In the middle of this site, an arginine stands among acids. It sits on a helix of the target, with glutamates close by on the same helix and more acidic residues on a neighbouring one. At one edge of the patch the character changes, and two tryptophans and a phenylalanine offer a greasy, aromatic surface. A binder here has to satisfy both halves.

The target is an NTP pyrophosphohydrolase MazG-like domain-containing protein, and the binder is a nanobody, which reaches it with three loops, CDR1 to CDR3. Every structure and every effect on binding described here comes from a prediction model's scoring of the interface, not from an experiment.

Target sequence: MDLKELQEFVDKWIKTIGETDWTRWNYFSRLVEEVGEVGEVLSIKEGHKKHKKPEDFDLEVELGDILFVTSALANKLGYDLNKCFEKVKKKLDSEFGELS
Starting binder sequence: QVQLQESGGGSVQPGGSLTLSCAASGYRSSRRAMGWFRQAPGKENEGVAAIYTFGGTTTYADSVKGRFTISRDNAKDTVYLRMNSLKPEDTAIYYCASGRWPSTKGEGYAYWGQGTQVTVSS

Backbone model:
């Protein structure tokens, strides 16, 4: 699954199942929450924070949810994630030179 | 893999108050959106309130706005529905539901509790 396919899947899923009238601010808030969830799961899985049932947490799913939410926000804003990342890559290449 | 158990139902007079609780356990990512639904006799299941765990965003049906408050206690994995100024039309079985993403439809929620009866009678 590439970034275009990811954005298309997320758009269809939200329109089909998740029909809320969320604004771009709601998606931003959700992204912040999901980043915090990754931090909590890392802390639990690595023994920095105790939890009764660490098996209820799945870091791979949490990272996937960041991709889901980022794609939802990009769709709401009308942005193409490939273009978003190409802008970052161009800046890196300009500042540090192209990688081999 | 998610279990939901409602409690706090009962009978009250019009104008009274009740607080429902939903104890949740199991796969955390499958209960990020939590909601309360209700079904009155002869009526379709309707969404009452929803909350996104960890972020505090809430949504209410117009019929309960200003009277009902949904909240959560992440330390206890419990979601609450505080119901004030209860009316006879609030009489229904109330269900707790959980899913991964918010939805105004029940189809967006994969896990459901057994329900708790709320009766408002004069």
């Amino acid at each position: 699954m590439d970034l275009k396919e990811l954005q298309e899947f997320v758009d269809k899923w939200i329109k089909t199942i998740g029909e809320t009238d969320w604004t771009r601010w709601n998606y931003f808030s959700r992204l912040v929450e999901e980043v915090g969830e990754v931090g909590e799961v890392l802390s639990i899985k690595e023994g920095h924070k105790k939890h009764k049932k660490p098996e209820d947490f799945d870091l791979e799913v949490e990272l996937g949810d960041i991709l889901f939410v980022t794609s939802a926000l990009a769709n709401k804003l009308g942005y193409d994630l490939n273009k978003c990342f190409e802008k970052v890559k161009k800046k890196l290449d300009s500042e540090f030179g192209e990688l081999s | 893999q998610v279990q939901l158990q409602e409690s706090g139902g009962g009978s009250v007079q019009p104008g009274g108050s009740l607080t429902l609780s939903c104890a949740a356990s199991g796969y955390r990512s499958s209960r990020r959106a939590m909601g309360w639904f209700r079904q009155a006799p002869g009526k379709e299941n309707e969404g009452v309130a929803a909350i996104y765990t960890f972020g505090g965003t809430t949504t209410y049906a117009d019929s309960v706005k200003g009277r009902f408050t949904i909240s959560r206690d992440n330390a206890k994995d419990t979601v609450y529905l505080r119901m004030n100024s209860l009316k006879p039309e609030d009489t229904a079985i109330y269900y707790c539901a959980s899913g991964r993403w918010p939805s105004t439809k029940g189809e967006g929620y994969a896990y459901w509790g057994q329900g708790t009866q709320v009766t408002v009678s004069s």

Residues are numbered sequentially along each chain. The arginine is the target's Arg30, its acidic neighbours include Glu33, Glu34, Glu37, Glu62 and Asp65, and the aromatic edge is Trp13, Trp22 and Phe68. In the starting binder, Arg32 in CDR1 forms salt bridges with Glu34, Glu37 and Glu62, while Trp101 in CDR3 packs against Trp13, Tyr27, Arg30 and Phe68. This binder is the first parent, the design each new one is compared with until a better one replaces it.

The first design changes arginine 32 to lysine, tryptophan 101 to phenylalanine and serine 103 to alanine. For this triple variant, predicted affinity for the target rises relative to the parent. Lys32 still pairs with Glu33 and Glu37, and Phe101 still packs on Trp13, Trp22 and Phe68. Ala103 gives up the hydrogen bond that Ser103 made to the backbone of Ile17. The whole pose shifts, so no single change can claim the gain; perhaps keeping a positive charge and an aromatic ring matters most. All three changes carry forward.

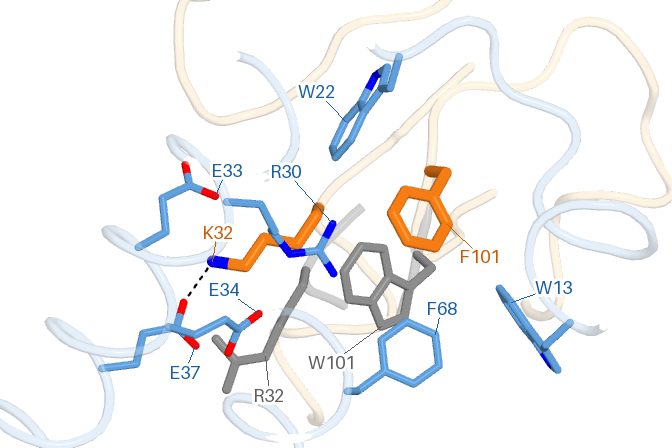
Tryptophan 101 to phenylalanine and arginine 32 to lysine, near the target's Trp13, Trp22, Arg30, Glu33, Glu34, Glu37 and Phe68; the old side chains are gray, the new ones orange and the target's residues blue. In every panel, a dashed line is a polar contact in that particular model; the text goes by what most predictions agree on, which may be fewer bonds.

The next design changes serine 29 to leucine and phenylalanine 101 to aspartate. Grafting the pair onto the parent is predicted to loosen its grip on the target severely. In the parent, Ser29 in CDR1 hydrogen-bonds to Glu34 and Asp65, and Phe101 lies against Trp13, Trp22 and Phe68. With both changed, the model finds no placement it trusts, so there are no new contacts to read. A charged aspartate is probably a poor fit for that aromatic surface, though leucine may share the blame. The parent stays.

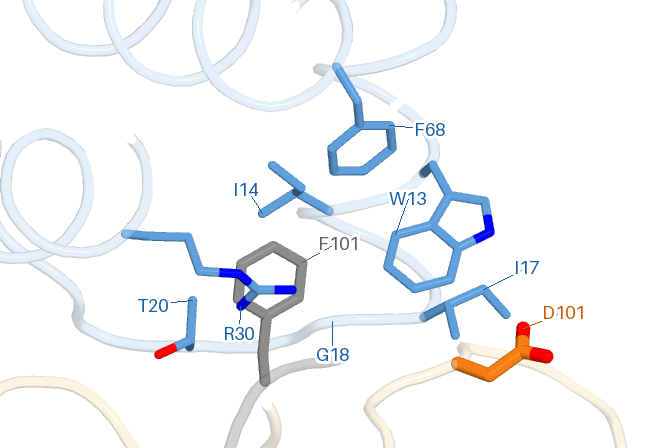
Phenylalanine 101 to aspartate, laid onto the earlier design's pose, near the target's Trp13, Ile17, Arg30 and Phe68.

Now serine 29 changes to tryptophan, alone. The binder carrying it is predicted to be disfavored relative to the parent, by a plain margin. Trp29 keeps a hydrogen bond to Asp65 and packs on Asp65 and Phe68, but the contacts with Arg30 and Glu34 disappear. A bulky, uncharged ring likely gives little back to a neighbourhood this acidic. The parent stays.

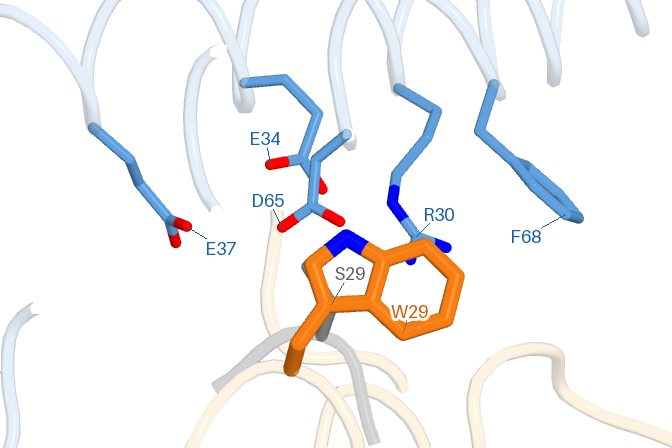
Serine 29 to tryptophan, near the target's Arg30, Glu34, Glu37, Asp65 and Phe68.

Three changes come together next: serine 29 to aspartate, phenylalanine 54 to histidine and phenylalanine 101 to leucine. In summary, a predicted setback, again a plain one. Asp29 gains a salt bridge with Arg30 but sits close to Glu34, Glu37, Glu62 and Asp65, all of the same charge. His54, in CDR2, still touches Glu33, much as Phe54 did. Leu101 keeps only Ile14 and Trp22 from a much longer list of partners. Repulsion around Asp29 is a likely contributor, but the three effects can't be separated. The parent stays.

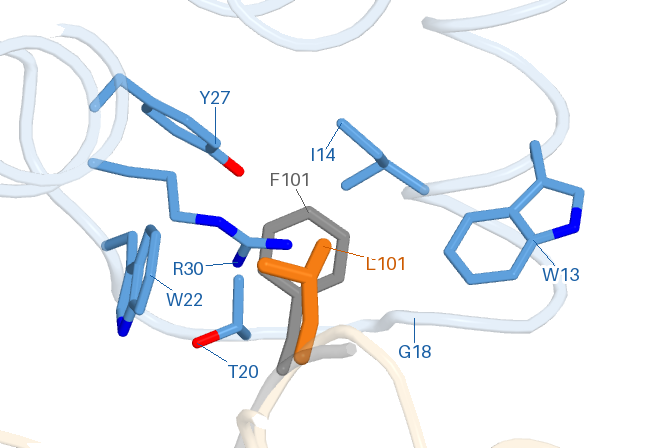
Phenylalanine 101 to leucine, near the target's Trp13, Ile14, Trp22, Tyr27 and Arg30.

The next design changes tyrosine 52 to phenylalanine and glycine 108 to aspartate. When you put both into the binder, its predicted affinity for the target falls sharply. Tyr52, in CDR2, packs on Trp22 and hydrogen-bonds to Arg30 and Glu33; Gly108, in CDR3, only grazes Ile17. The model offers no reliable pose for the variant. Phenylalanine lacks the hydroxyl group and so can't replace those hydrogen bonds, which may be part of the problem, but Asp108 could matter just as much. The parent stays.

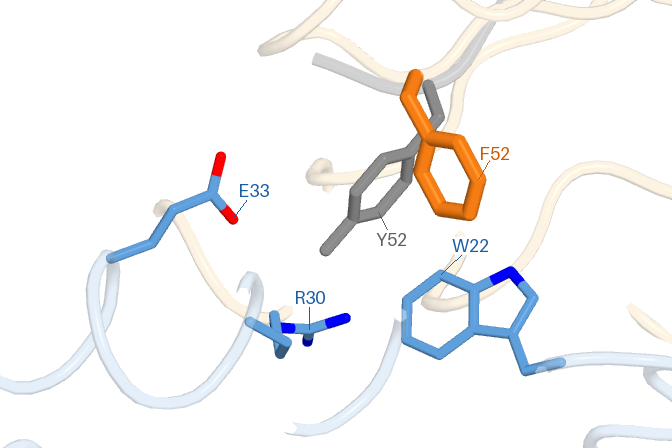
Tyrosine 52 to phenylalanine, laid onto the earlier design's pose, near the target's Trp22, Arg30 and Glu33.

Threonine 57 changes to isoleucine, alone. For this variant, predicted affinity for the target falls far below the parent's. That is surprising, because Thr57 in CDR2 has no steady partner and Ile57 merely brushes Asn26. The one loss is elsewhere, a hydrogen bond from the backbone of Ser29 to Arg30. These contacts don't explain so large a drop. The parent stays.

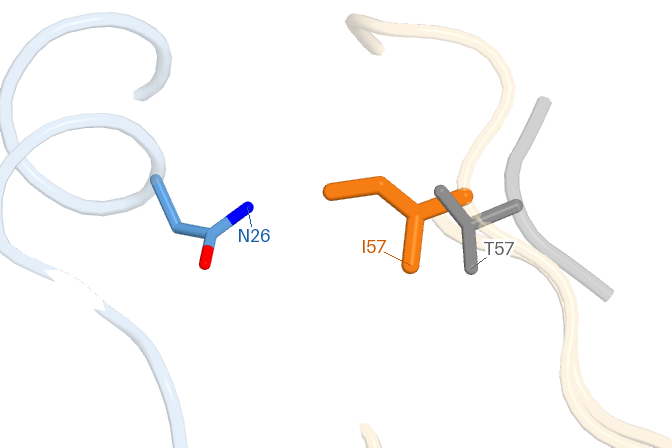
Threonine 57 to isoleucine, near the target's Asn26.

Lysine 32 changes to glutamine, alone. Grafting it onto the parent is predicted to loosen its grip on the target drastically. Lys32 packs on Arg30 and forms salt bridges with Glu33 and Glu37. Glutamine is polar but neutral, so it can't form them, and the model no longer commits to a pose. Since nothing else changes, the lost positive charge is the likeliest culprit. The parent stays.

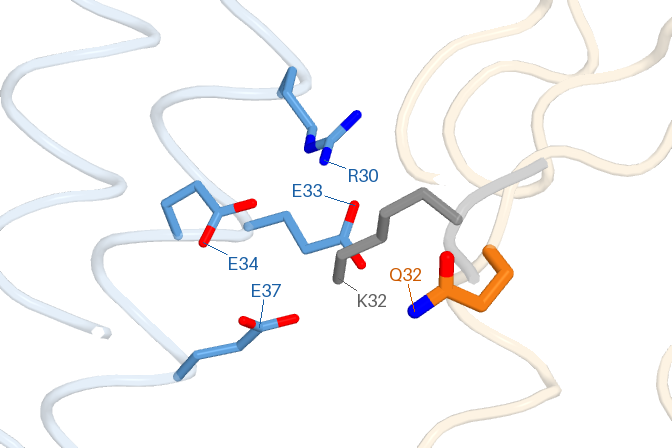
Lysine 32 to glutamine, near the target's Arg30, Glu33, Glu34 and Glu37.

The next design combines serine 29 to lysine, tyrosine 52 to glutamate and glycine 108 to alanine. The binder carrying all three is predicted to be favored over the parent. Lys29 forms salt bridges with Glu34, Glu37, Glu62 and Asp65. Glu52 keeps the packing on Trp22 and pairs with Arg30, though it also sits near the like-charged Glu33. Ala108 adds only a light touch on Ile17 and Gly18. Opposite charges now meet at two positions, which plausibly helps, but the share of each change is unknown. All three carry forward.

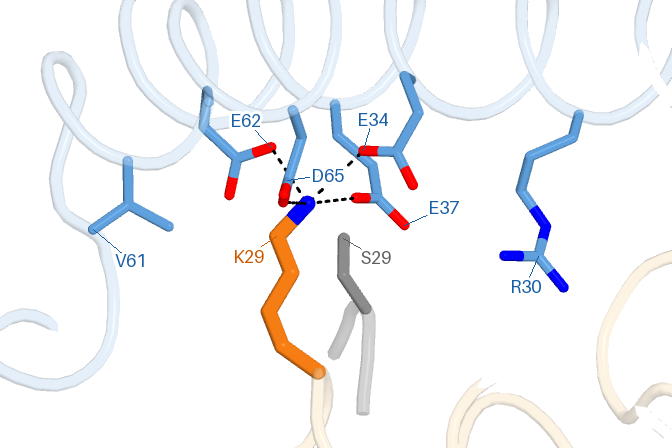
Serine 29 to lysine, near the target's Arg30, Glu34, Glu37, Val61, Glu62 and Asp65.

On this new parent, tyrosine 27 changes to phenylalanine, lysine 32 to leucine and phenylalanine 101 to tryptophan. In summary, a large predicted setback. Tyr27, in CDR1, has only faint contacts with Asp56 and Val61, whereas Lys32 holds Glu33, Glu34 and Glu37. No dependable pose emerges. Leucine can't form salt bridges, a probable cause given how glutamine fared there. The return of tryptophan at 101 can't be judged separately. The parent stays.

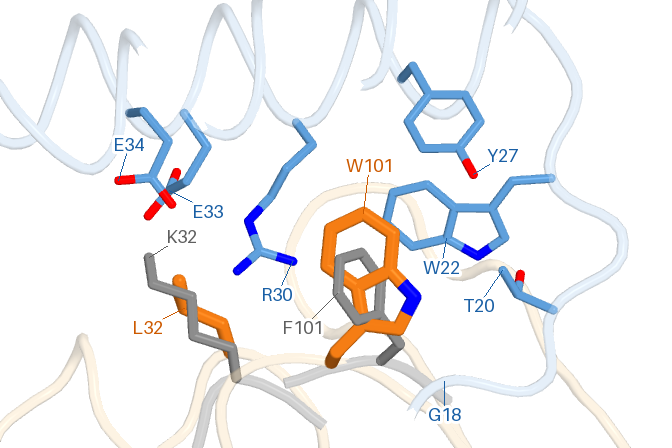
Phenylalanine 101 to tryptophan and lysine 32 to leucine, near the target's Trp22, Tyr27, Arg30, Glu33 and Glu34.

Next, phenylalanine 54 changes to arginine and glutamate 107 to isoleucine. When you put both into the binder, its predicted affinity for the target rises. Arg54 packs on Glu33, just as Phe54 did, but now brings a charge opposite to the glutamate's. In CDR3, Glu107 barely reaches Ile17, while Ile107 packs on both Thr16 and Ile17. A greasy side chain suits Ile17 better than a charged one, a reasonable partial explanation. Both changes carry forward.

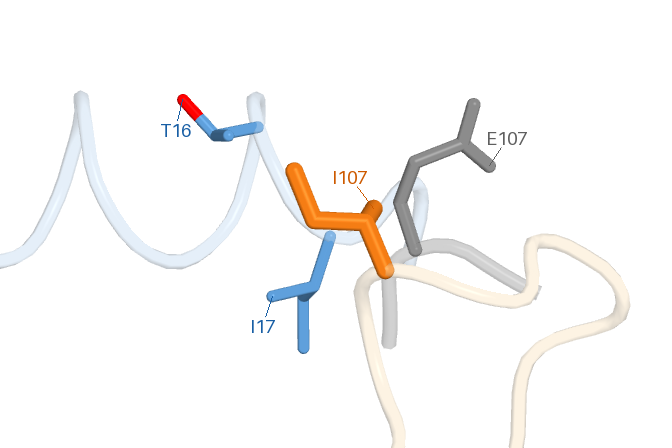
Glutamate 107 to isoleucine, near the target's Thr16 and Ile17.

Arginine 28 changes to tyrosine, lysine 32 to valine and arginine 100 to isoleucine. For this variant, predicted affinity for the target falls a long way below the parent's. Arg28 pairs with Glu37 and Glu62, Lys32 with Glu33, Glu34 and Glu37, and Arg100 in CDR3 with Asp65. Three positive charges vanish at once, and the model can't settle on a pose. Losing so many salt bridges probably accounts for much of it, without showing which matters most. The parent stays.

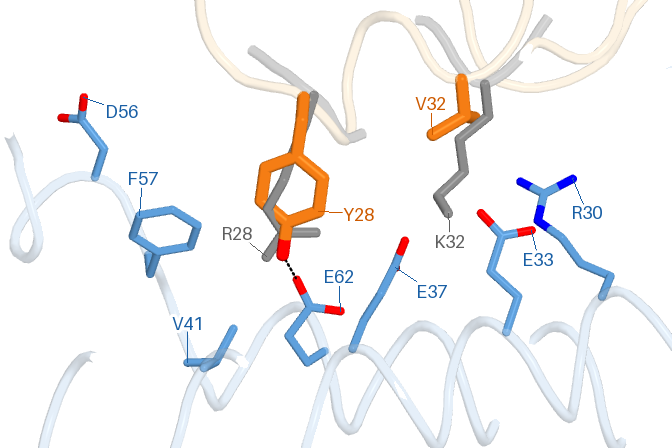
Arginine 28 to tyrosine and lysine 32 to valine, near the target's Arg30, Glu33, Glu37, Phe57 and Glu62.

In CDR3, phenylalanine 101 changes to glycine, alanine 103 to arginine and alanine 108 to valine. Grafting these onto the parent is predicted to loosen its grip on the target badly. Phe101 packs on Trp13, Ile17, Trp22 and Phe68; glycine has no side chain to do so. Ala103 and Ala108 lie near Ile17, and no credible pose shows how their larger replacements would fit. The missing ring is a likely factor, not a proven one. The parent stays.

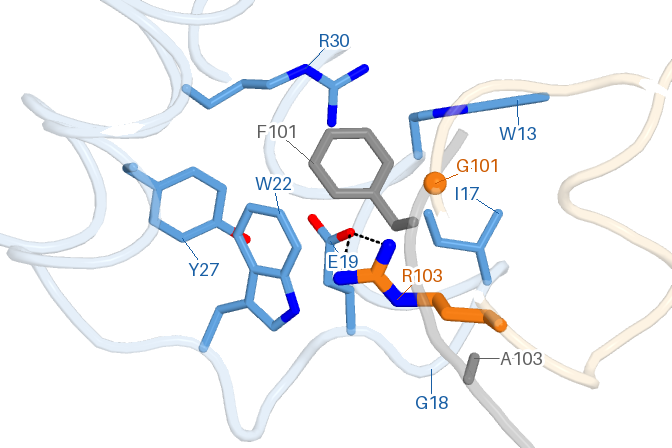
Phenylalanine 101 to glycine and alanine 103 to arginine, near the target's Trp13, Ile17, Trp22 and Arg30.

Threonine 57 to isoleucine returns, alone, on the current parent. The binder carrying it is predicted to be about on par with the parent. Ile57 packs on Trp22 and Asn26, where Thr57 only skims them. The same change cost far more in the earlier background, so its effect depends on its surroundings, and the contacts don't say how. The parent stays.

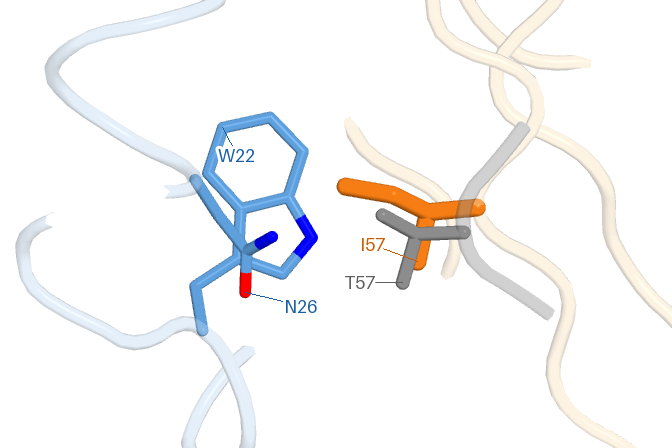
Threonine 57 to isoleucine, near the target's Trp22 and Asn26.

Three more CDR3 changes follow: alanine 103 to tyrosine, lysine 105 to glycine and alanine 108 to isoleucine. In summary, a large predicted setback. Tyr103 and Ile108 both gain packing around Ile17, but Ile107 loses its own contacts with Thr16 and Ile17, and Gly105 drops the one Lys105 made with Gly18. Perhaps the bulkier side chains crowd Ile107 out. The parent stays.

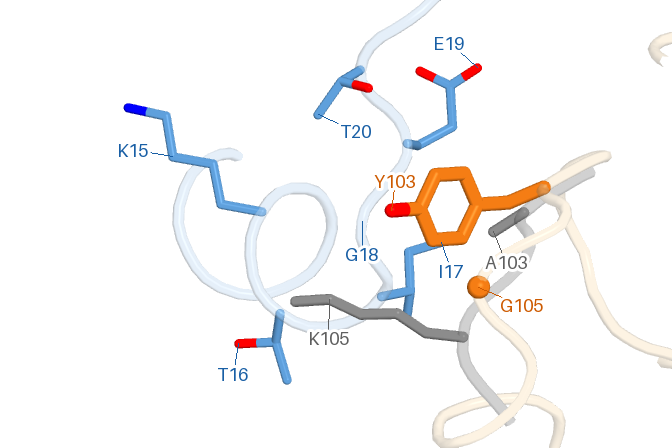
Alanine 103 to tyrosine and lysine 105 to glycine, near the target's Thr16, Ile17, Gly18 and Glu19.

Tyrosine 27 changes to leucine and glutamate 52 to serine. When you put both into the binder, its predicted affinity for the target drops steeply. Ser52 loses the packing on Trp22 and the salt bridge with Arg30. The pose shifts, and Lys29 lets go of Glu34, Glu37 and Glu62. Serine is small and neutral, so it can't replace Glu52's charge pairing, a likely part of the loss; Leu27 may add to it. The parent stays.

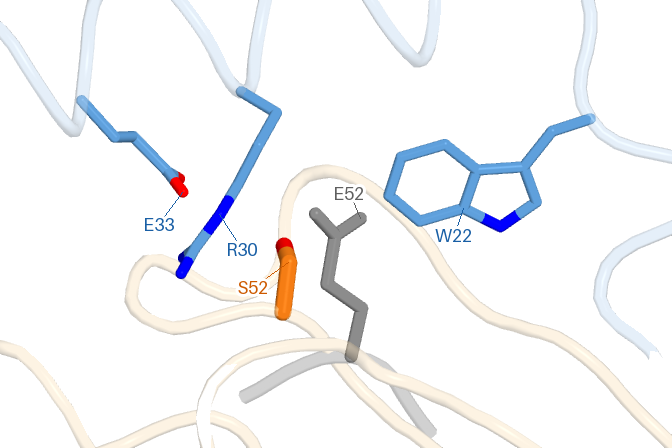
Glutamate 52 to serine, near the target's Trp22, Arg30 and Glu33.

Threonine 104 changes to leucine, alone. For this variant, predicted affinity for the target rises relative to the parent. Neither Thr104 nor Leu104, in CDR3, has a steady contact with the target. The only gain is next door, where Lys105 now packs on Ile17 as well as Gly18. That may help, but the contacts leave most of the effect unexplained. The change carries forward.

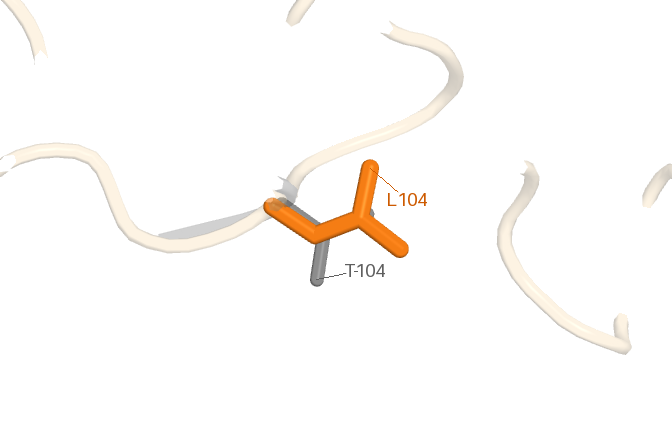
Threonine 104 to leucine, with no target residue close enough to be drawn.

This last design is the overall best, predicted to bind far better than the starting binder, with a confidently modelled interface.

Final binder sequence: QVQLQESGGGSVQPGGSLTLSCAASGYRKSRKAMGWFRQAPGKENEGVAAIETRGGTTTYADSVKGRFTISRDNAKDTVYLRMNSLKPEDTAIYYCASGRFPALKGIAYAYWGQGTQVTVSS

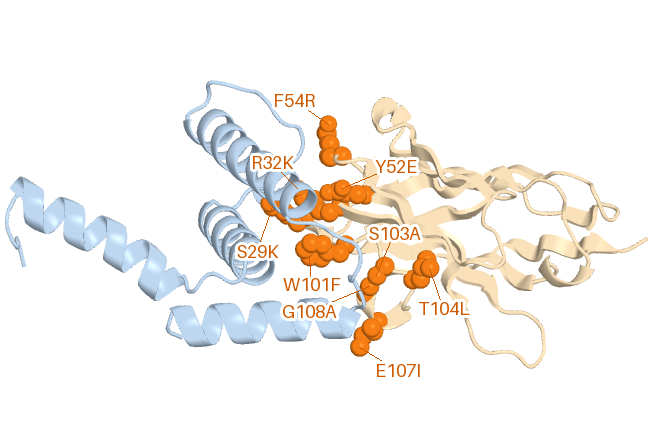
The whole final complex, with the target in pale blue, the binder in pale orange and the side chains that differ from the start as orange spheres.

So what does this target want? The predictions favor positive charge facing the acidic helices. Position 32 is the clearest case: arginine and lysine both work there, neutral glutamine alone is very costly, and leucine and valine appear only in failing combinations. Lysine suits position 29, where tryptophan alone does worse and aspartate and leucine fall in losing sets. Arginines 28 and 100 are best kept, though they were only tested together with a change at 32.

Arg30 wants the reverse, an acid such as Glu52, which also packs on Trp22. Tyrosine served there earlier, while phenylalanine and serine came in failing pairs. At the aromatic edge, phenylalanine 101 is the safe choice; aspartate, leucine and glycine all sat in losing combinations, and tryptophan's case remains open. Around Ile17, the predictions favor isoleucine at 107 with small alanines at 103 and 108, since larger side chains at those two positions came only in failing sets. Arginine 54 beside Glu33 and leucine 104 also belong to the favored design. Above all, avoid stripping positive charge from CDR1, and retest a change such as threonine 57 to isoleucine when its background changes.